Mutating a nanobody against the sporulation protein Cse60

The target is sporulation protein Cse60 from Enterococcaceae.

Target sequence: MKVKMIEGTNSLDTFQLQRGVRRLDTRVNEFLENNPDIEIVTIKQSSASSGDKDDLGSITTVSIFYNEKRASNDNSMV

Starting nanobody: QVQLVESGGGVVQPGRSLRLSCAASGSISSFLNVGWYRQAPGKQRELVASIVSRSGRTNYADSVKGRFTISRDNSKNTMYLQMNSLKPEDTAVYYCYARPRVLELTAELILNDYWGQGTQVTVSS

Backbone model:
Amino acid sequence: MKVKMIEGTNSLDTFQLQRGVRRLDTRVNEFLENNPDIEIVTIKQSSASSGDKDDLGSITTVSIFYNEKRASNDNSMV
Amino acid sequence: QVQLVESGGGVVQPGRSLRLSCAASGSISSFLNVGWYRQAPGKQRELVASIVSRSGRTNYADSVKGRFTISRDNSKNTMYLQMNSLKPEDTAVYYCYARPRVLELTAELILNDYWGQGTQVTVSS
Repeated sequence: MKVKMIEGTNSLDTFQLQRGVRRLDTRVNEFLENNPDIEIVTIKQSSASSGDKDDLGSITTVSIFYNEKRASNDNSMV
Repeated sequence: QVQLVESGGGVVQPGRSLRLSCAASGSISSFLNVGWYRQAPGKQRELVASIVSRSGRTNYADSVKGRFTISRDNSKNTMYLQMNSLKPEDTAVYYCYARPRVLELTAELILNDYWGQGTQVTVSS
């Protein structure tokens, strides 16, 4: 079982969008879309507050737990 | 809730062709990926072919490249697998599948692909 970790946010403002920051769900879906040959076990997220009293933001980490279908070469060192 | 129904399986001689169909109860363009898996007796289920819904990019297992062609008709919410030059090693239960798009991230999300019930393809002399 393997894990892919993706960090970001879906709470983008106009300024972040203009700088080309992409939503977290977009990046998660891109990973899933580009890896058709994996079996998804579970997707977990955790968020932590960041910033100070004037600008409280949150950072979300998504962990995608999956199994590879064709991991036949993981014992290539004999 | 989405339902996938395969059809077109059967028994054929080596070298012949067969076309599988998979009808979906919802729009196939709303998924990330759609495609076909197969499972032979005693083996793991393996990806045969897939389509990325947004781009139409196709992927094939090496064992079927040049012989199998995946296609879709979005107006009918149906995808197809054309299987040419069939070999005994293509004998398996073939499943269509659809991978849902993640629409809402939660603390824990169980993302399950949708699967058809399977259709048997048997290639024997």

Every structure and every effect on binding described here is a computed prediction, not a measurement, and would need testing at the bench.

1. Q: The starting nanobody is the first incumbent, with residues counted straight along its chain. What does R54N/R101I do, with Arg54 in the CDR2 loop and Arg101 in CDR3?

A: This mutant is expected to reduce affinity, so the incumbent stays. Arg54 of the binder forms a salt bridge with the target's Glu33, while Arg101 only grazes the target's Asn29. Neither replacement is placed reliably by the model. Asparagine carries no charge to pair with Glu33, which may be part of the cost.

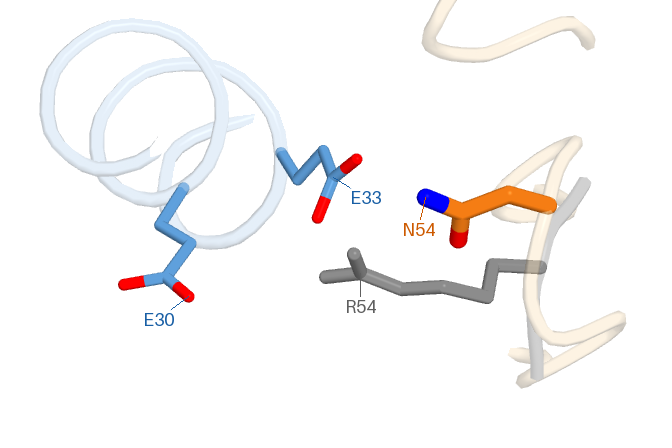
Close-up of R54N, with the old side chain gray, the new one orange and target residues Glu30 and Glu33 blue. Throughout, dashed lines are the polar contacts of just the one model drawn; a bond that most other predictions lack is treated as absent in the text.

2. Q: Both changes now fall in CDR3. What happens with Y97K/I110R?

A: The mutant is predicted to boost binding and becomes the new incumbent, carrying both mutations. Tyr97 has only slight contact with the target's Pro36, whereas the Lys97 side chain hydrogen-bonds to that residue's backbone. Position 110 brushes the target's Val41 and Thr42 before and after. Lysine's polar tip probably suits the exposed backbone at Pro36, though the two mutations are not separated.

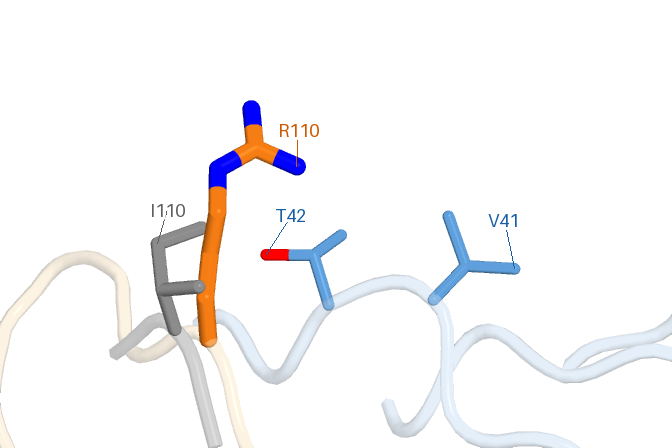
Close-up of I110R, with target residues Val41 and Thr42.

3. Q: What if Lys97 returns to tyrosine while a CDR2 glycine becomes acidic, as G56D/K97Y?

A: Affinity is expected to fall, and Lys97 stays in the incumbent. Tyr97 loses the hydrogen bond to the Pro36 backbone and returns to a glancing contact. Position 56 has no steady target contact with either residue. Arg54 regains its salt bridge with Glu33, but that does not rescue the mutant. The result fits a useful role for Lys97, although G56D could also contribute.

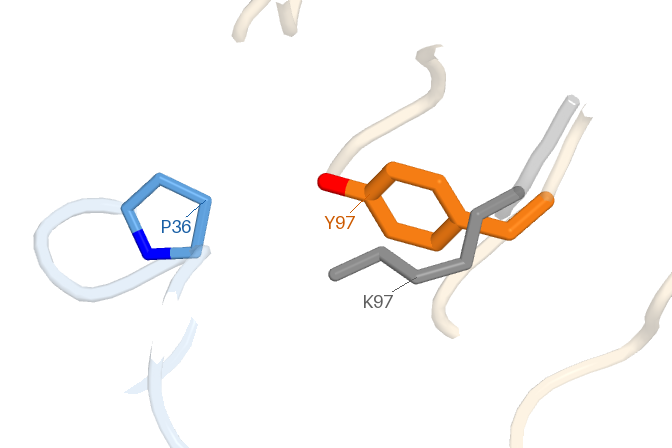
Close-up of K97Y, with target residue Pro36.

4. Q: One CDR1 mutation joins three in CDR3: L32D/T106V/L109W/R110M. How does this mutant fare?

A: It is predicted to diminish binding severely, and the incumbent is kept. Leu32 of the binder rests against the target's Asn29, Leu32 and Glu33. Leu109 pairs with Ile43 backbone to backbone, and its side chain also covers Ile43. None of the four new residues settles into a trustworthy position. Asp32 would bring negative charge next to Glu33, a likely source of repulsion, but the other mutations may share the blame.

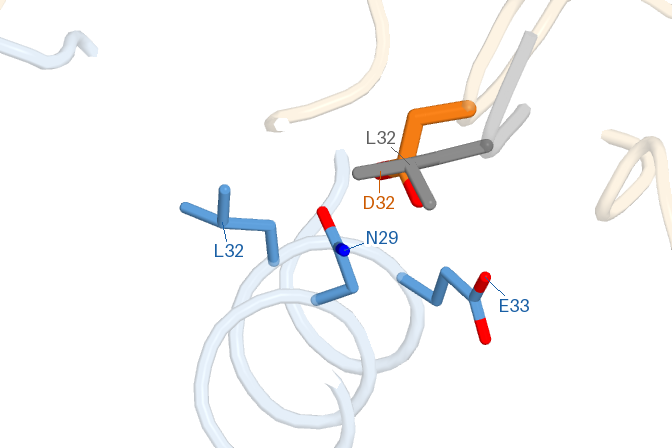
Close-up of L32D, with target residues Asn29, Leu32 and Glu33.

5. Q: Two CDR3 leucines are exchanged for aromatic residues in L105Y/L111W. What follows?

A: Weaker binding is predicted, so both leucines remain. Leu105 sits against the target's Leu24 and Asp25, and its backbone hydrogen-bonds to Gln45. Leu111 covers Ile40 and Ile43. The model cannot confidently place either aromatic ring. Their added bulk may be hard to fit where leucines sat, but the pair cannot be untangled.

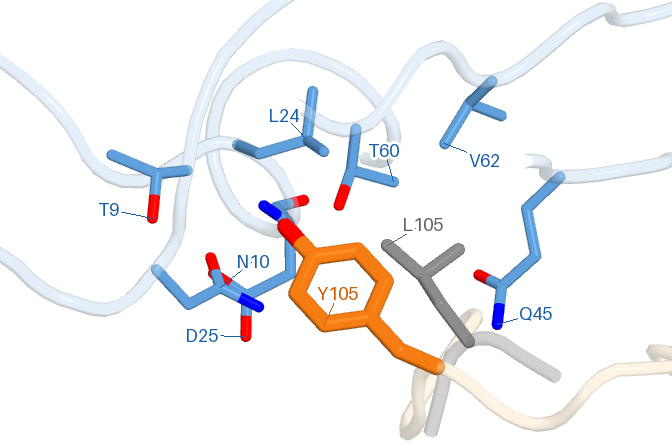
Close-up of L105Y, with target residues Thr9, Asn10, Leu24, Asp25, Gln45, Thr60 and Val62.

6. Q: What is the effect of R57L/L105I/T106K/A107R, which alters one CDR2 residue and three neighbors in CDR3?

A: This mutant is expected to enhance affinity, and all four mutations enter the incumbent. Leu57 gives up the hydrogen bond Arg57 made to the target's Asn34. In exchange, Ile105 nestles against Ile43, Gln45 and Val62, and the backbone of Lys106 bonds to Gln45. Arg107 keeps alanine's backbone pairing with Gln45. Ile105 is still greasy, which plausibly suits Ile43 and Val62, but no single mutation can claim the gain.

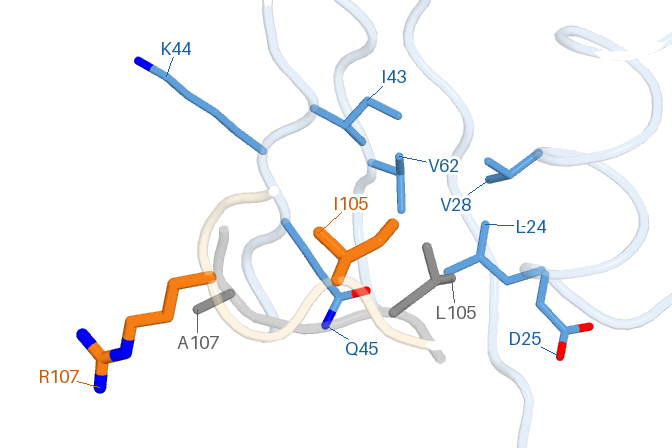
Close-up of L105I and A107R, with target residues Leu24, Asp25, Val28, Ile43, Lys44, Gln45 and Val62.

7. Q: R54Q/R99T/I105V/K106P changes CDR2 once and CDR3 three times. Does the incumbent hold?

A: It does, because the mutant is predicted to lose a great deal of binding. The Arg99 side chain hydrogen-bonds to the backbones of the target's Leu32, Asn35, Pro36 and Ile38, and also lies against Leu32, Pro36 and Ile40. No replacement has a dependable modelled position. Threonine is much shorter than arginine and probably cannot make so many contacts, though three other mutations cloud the verdict.

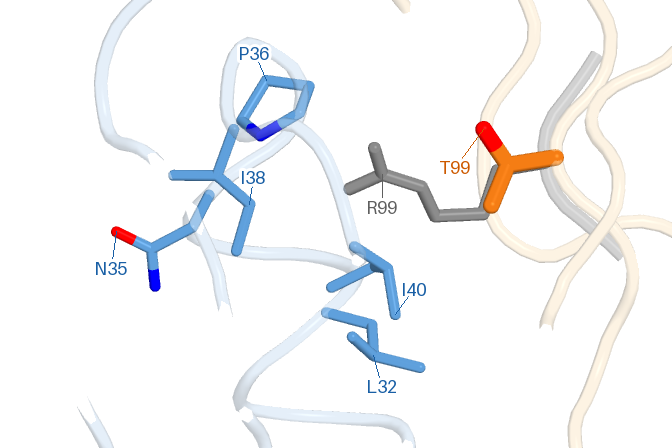
Close-up of R99T, with target residues Leu32, Asn35, Pro36, Ile38 and Ile40.

8. Q: What does L32H/S50T/K106R/E108Y do across all three CDR loops?

A: Affinity is expected to drop heavily, leaving the incumbent unchanged. It loses dependable contacts from Leu32 to Asn29, Leu32 and Glu33, from Ser50 to Pro36, and from Glu108 to Thr42 and Lys44. All four new side chains are left uncertain. Tyrosine lacks the negative charge that glutamate offers Lys44, one possible reason among several.

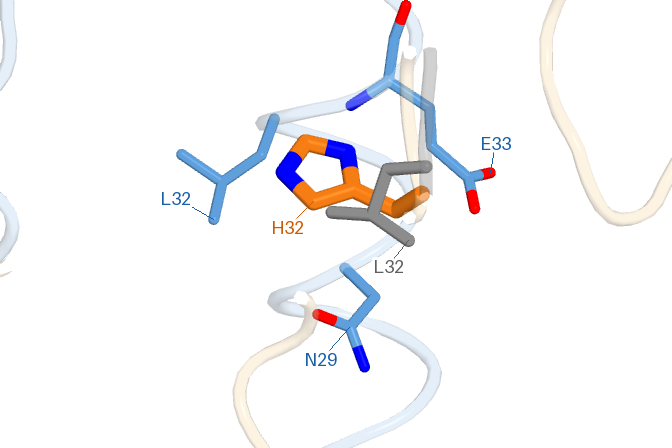
Close-up of L32H, with target residues Asn29, Leu32 and Glu33.

9. Q: How does N33G/S50F/S53N/V102M behave, with one mutation in CDR1, two in CDR2 and one in CDR3?

A: Binding is predicted to be far weaker, and none of the mutations is kept. The Asn33 side chain hydrogen-bonds to the backbones of the target's Leu32 and Glu33. Val102 leans on Leu32 while its own backbone bonds to Asn29. The model gives no reliable placement for the new residues. Glycine has no side chain with which to replace asparagine's bonds, a probable part of the loss.

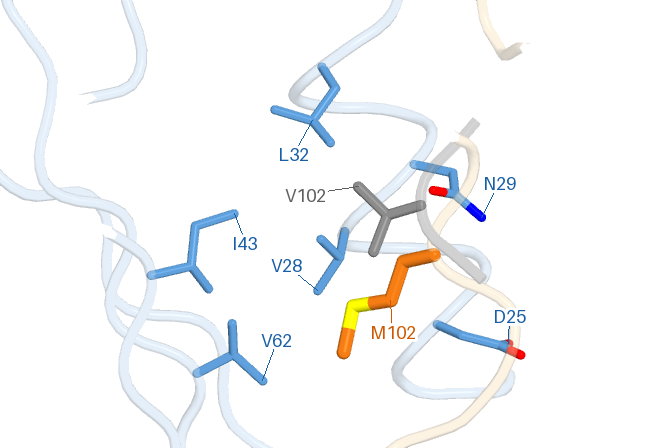
Close-up of V102M, with target residues Asp25, Val28, Asn29, Leu32, Ile43 and Val62.

10. Q: S30T/L32V falls in CDR1 and R107S/E108P in CDR3. What does the combination do?

A: It is expected to reduce affinity, so the incumbent survives. Val32 keeps leucine's contacts with Asn29, Leu32 and Glu33, and position 30 touches nothing steadily. Ser107 still bonds to Gln45, now through its side chain. Pro108, however, merely skims Thr42, Ile43 and Lys44. Losing glutamate's charge beside Lys44 may matter, even though Arg54 gains a salt bridge with Glu30.

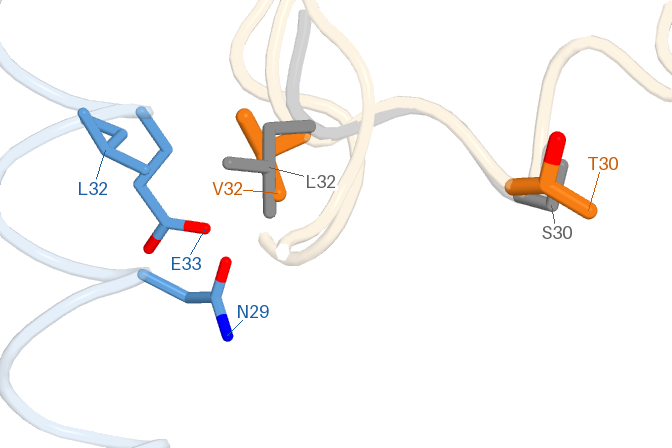
Close-up of L32V and S30T, with target residues Asn29, Leu32 and Glu33.

11. Q: Only CDR3 changes in R101N/L109D. What is the result?

A: The mutant is predicted to bind much less well, and Leu109 stays. In the incumbent, that leucine's backbone bonds to Thr42 and pairs with the backbone of Ile43, while Arg101 just reaches Asn29. Neither new residue is positioned with confidence. Aspartate puts a charge where a greasy side chain faced Ile43's strand, which is probably unfavorable, though R101N is not excluded as a cause.

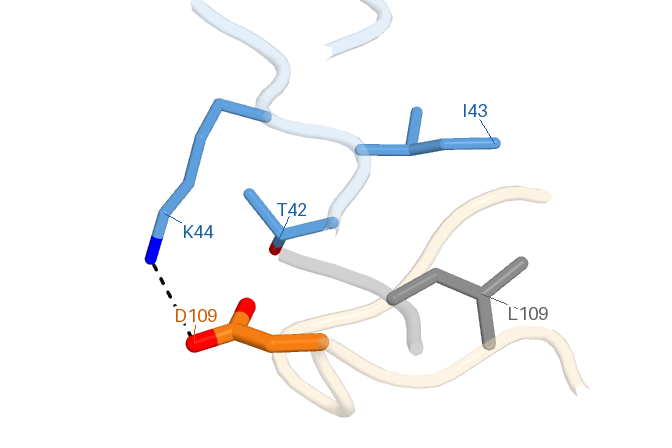
Close-up of L109D, with target residues Thr42, Ile43 and Lys44.

12. Q: R54K preserves a positive charge in CDR2, while L109Y/R110S/L111W remodels CDR3. Is this mutant an advance?

A: No; a large loss of affinity is expected, and the incumbent continues. Leu111 covers Ile40 and Ile43, beside the backbone bonds of Leu109, but all four replacements are poorly defined in the model. Tyrosine and tryptophan are much bulkier than leucine, so crowding is a reasonable suspicion. The effect of R54K alone stays unknown.

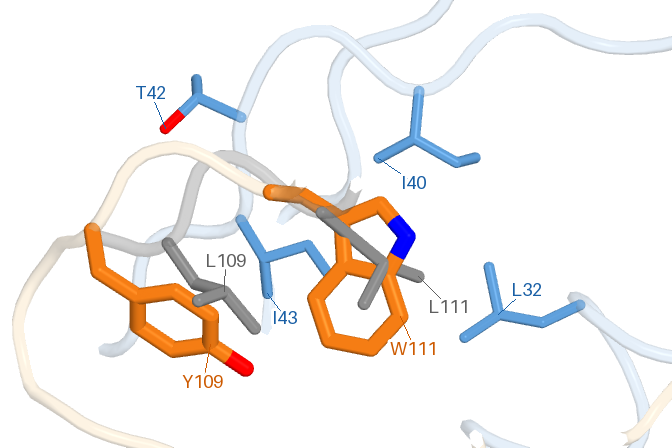
Close-up of L111W and L109Y, with target residues Leu32, Ile40, Thr42 and Ile43.

13. Q: What happens with R54Q/L109M, one mutation in CDR2 and one in CDR3?

A: Predicted binding is essentially unchanged, so the incumbent is retained. Gln54 rests on Glu33 and bonds to it through its backbone, where Arg54 had only slight contact. Met109 preserves both backbone bonds and adds side-chain contact with Ile43. Against this, Lys106 loses its bond to Gln45 and Glu108 its bond to Thr42. Methionine, flexible and greasy like leucine, seems tolerable here.

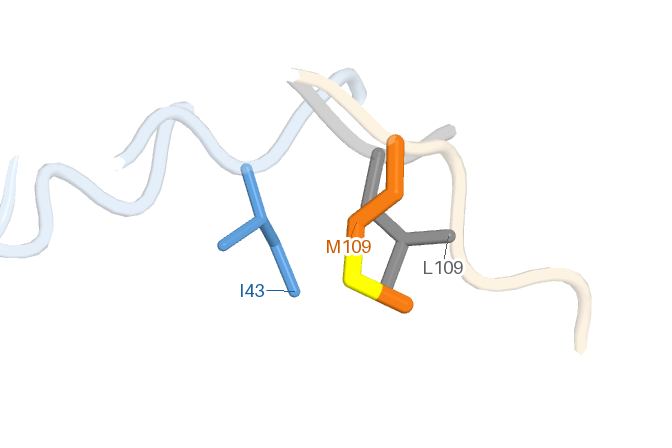
Close-up of L109M, with target residue Ile43.

14. Q: L32F/R54G/L109V/R110Q touches all three CDR loops. Where does it land?

A: Far below the incumbent in predicted binding, so nothing carries forward. Leu32's contacts with Asn29, Leu32 and Glu33 are no longer modelled with confidence, nor are the backbone bonds at position 109. Phenylalanine and valine are both greasy, so greasiness alone does not secure these sites. The contacts do not reveal which mutation does the damage.

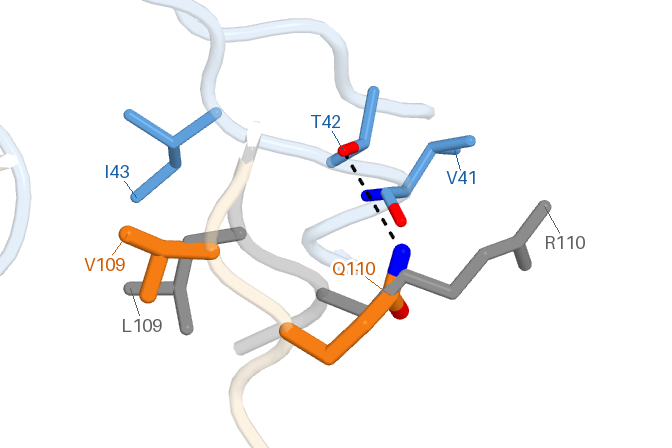
Close-up of L109V and R110Q, with target residues Val41, Thr42 and Ile43.

15. Q: S30N/F31L/L32I changes CDR1 and S53V changes CDR2. What is the outcome?

A: The mutant is predicted to boost binding, and it becomes the incumbent with all four mutations. Ile32 still covers Leu32 and Glu33 but leaves Asn29. Positions 30 and 31 have no steady contact, and Val53 loses serine's faint touch on Glu33. Arg54 gains a salt bridge with Glu30, but the earlier L32V mutant gained one too and fell short. The contacts therefore do not fully explain the improvement.

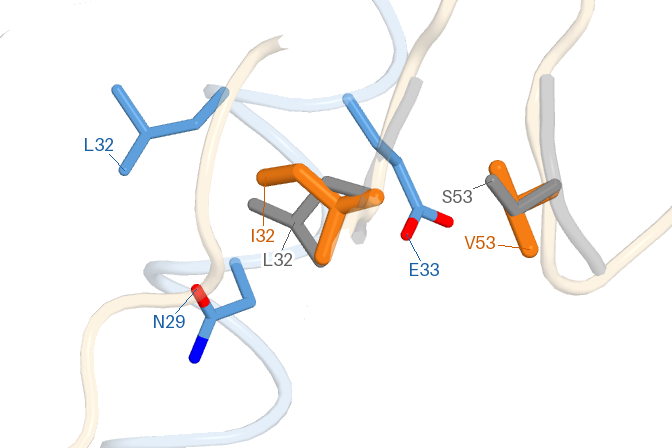
Close-up of L32I and S53V, with target residues Asn29, Leu32 and Glu33.

16. Q: Four conservative swaps, I32V/S50T/R99K/I105V, span the three CDR loops. Do they help?

A: They are expected to reduce affinity, and the incumbent remains. Val32 and Thr50 keep their main contacts, and Val105 shifts from Val62 to Lys44. Lys99 bonds only to the backbone of Ile38 and touches Pro36, far less than Arg99 manages. Lysine has the same charge but fewer hydrogen-bonding groups, a likely handicap here.

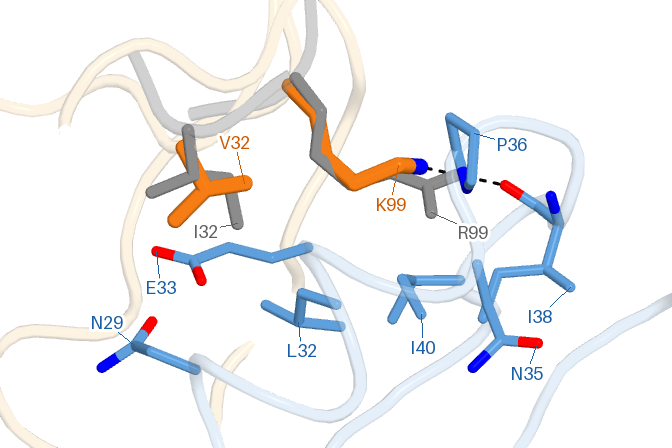
Close-up of R99K and I32V, with target residues Asn29, Leu32, Glu33, Asn35, Pro36, Ile38 and Ile40.

The best design overall is therefore the mutant from paragraph 15, which also carries the mutations from paragraphs 2 and 6. It is predicted to bind far better than the starting nanobody, with moderate confidence in the modelled interface.

Final sequence: QVQLVESGGGVVQPGRSLRLSCAASGSISNLINVGWYRQAPGKQRELVASIVVRSGLTNYADSVKGRFTISRDNSKNTMYLQMNSLKPEDTAVYYCKARPRVLEIKRELRLNDYWGQGTQVTVSS

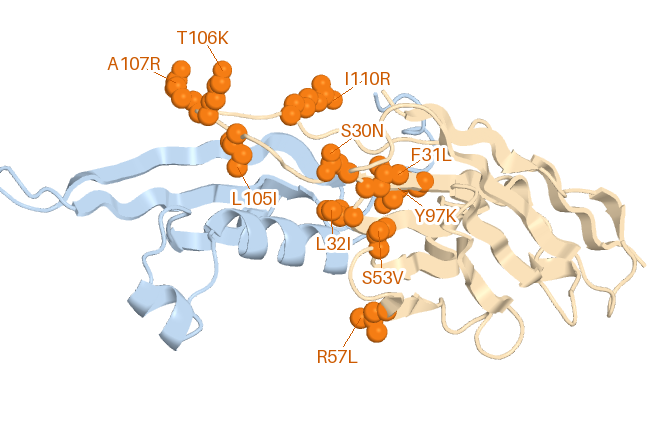
The whole final complex, with the target pale blue, the binder pale orange and the side chains that differ from the start shown as orange spheres.

What does this target want from a binder? The predictions favor Arg99, a long, charged side chain that reaches several backbones between Leu32 and Ile38; threonine and lysine both appear in weaker mutants. Lys97 suits the Pro36 backbone, and Asn33 offers a polar side chain to the Leu32–Glu33 stretch. Near Glu30 and Glu33, Arg54 can supply positive charge, though glutamine is tolerated in one pairing.

Against the target's strand, the predictions favor greasy residues of moderate size: isoleucine at 105, leucine at 111, and leucine or methionine at 109. Glu108 complements Lys44. At position 32, isoleucine belongs to the best design, while aspartate, histidine and phenylalanine all occur in much weaker ones. The advice is to avoid acidic residues at 32 and 109, large aromatics at 105, 109 and 111, and loss of the charge at 108. Most of these mutations were tested together, so each lesson is a lead to test singly, not a settled rule.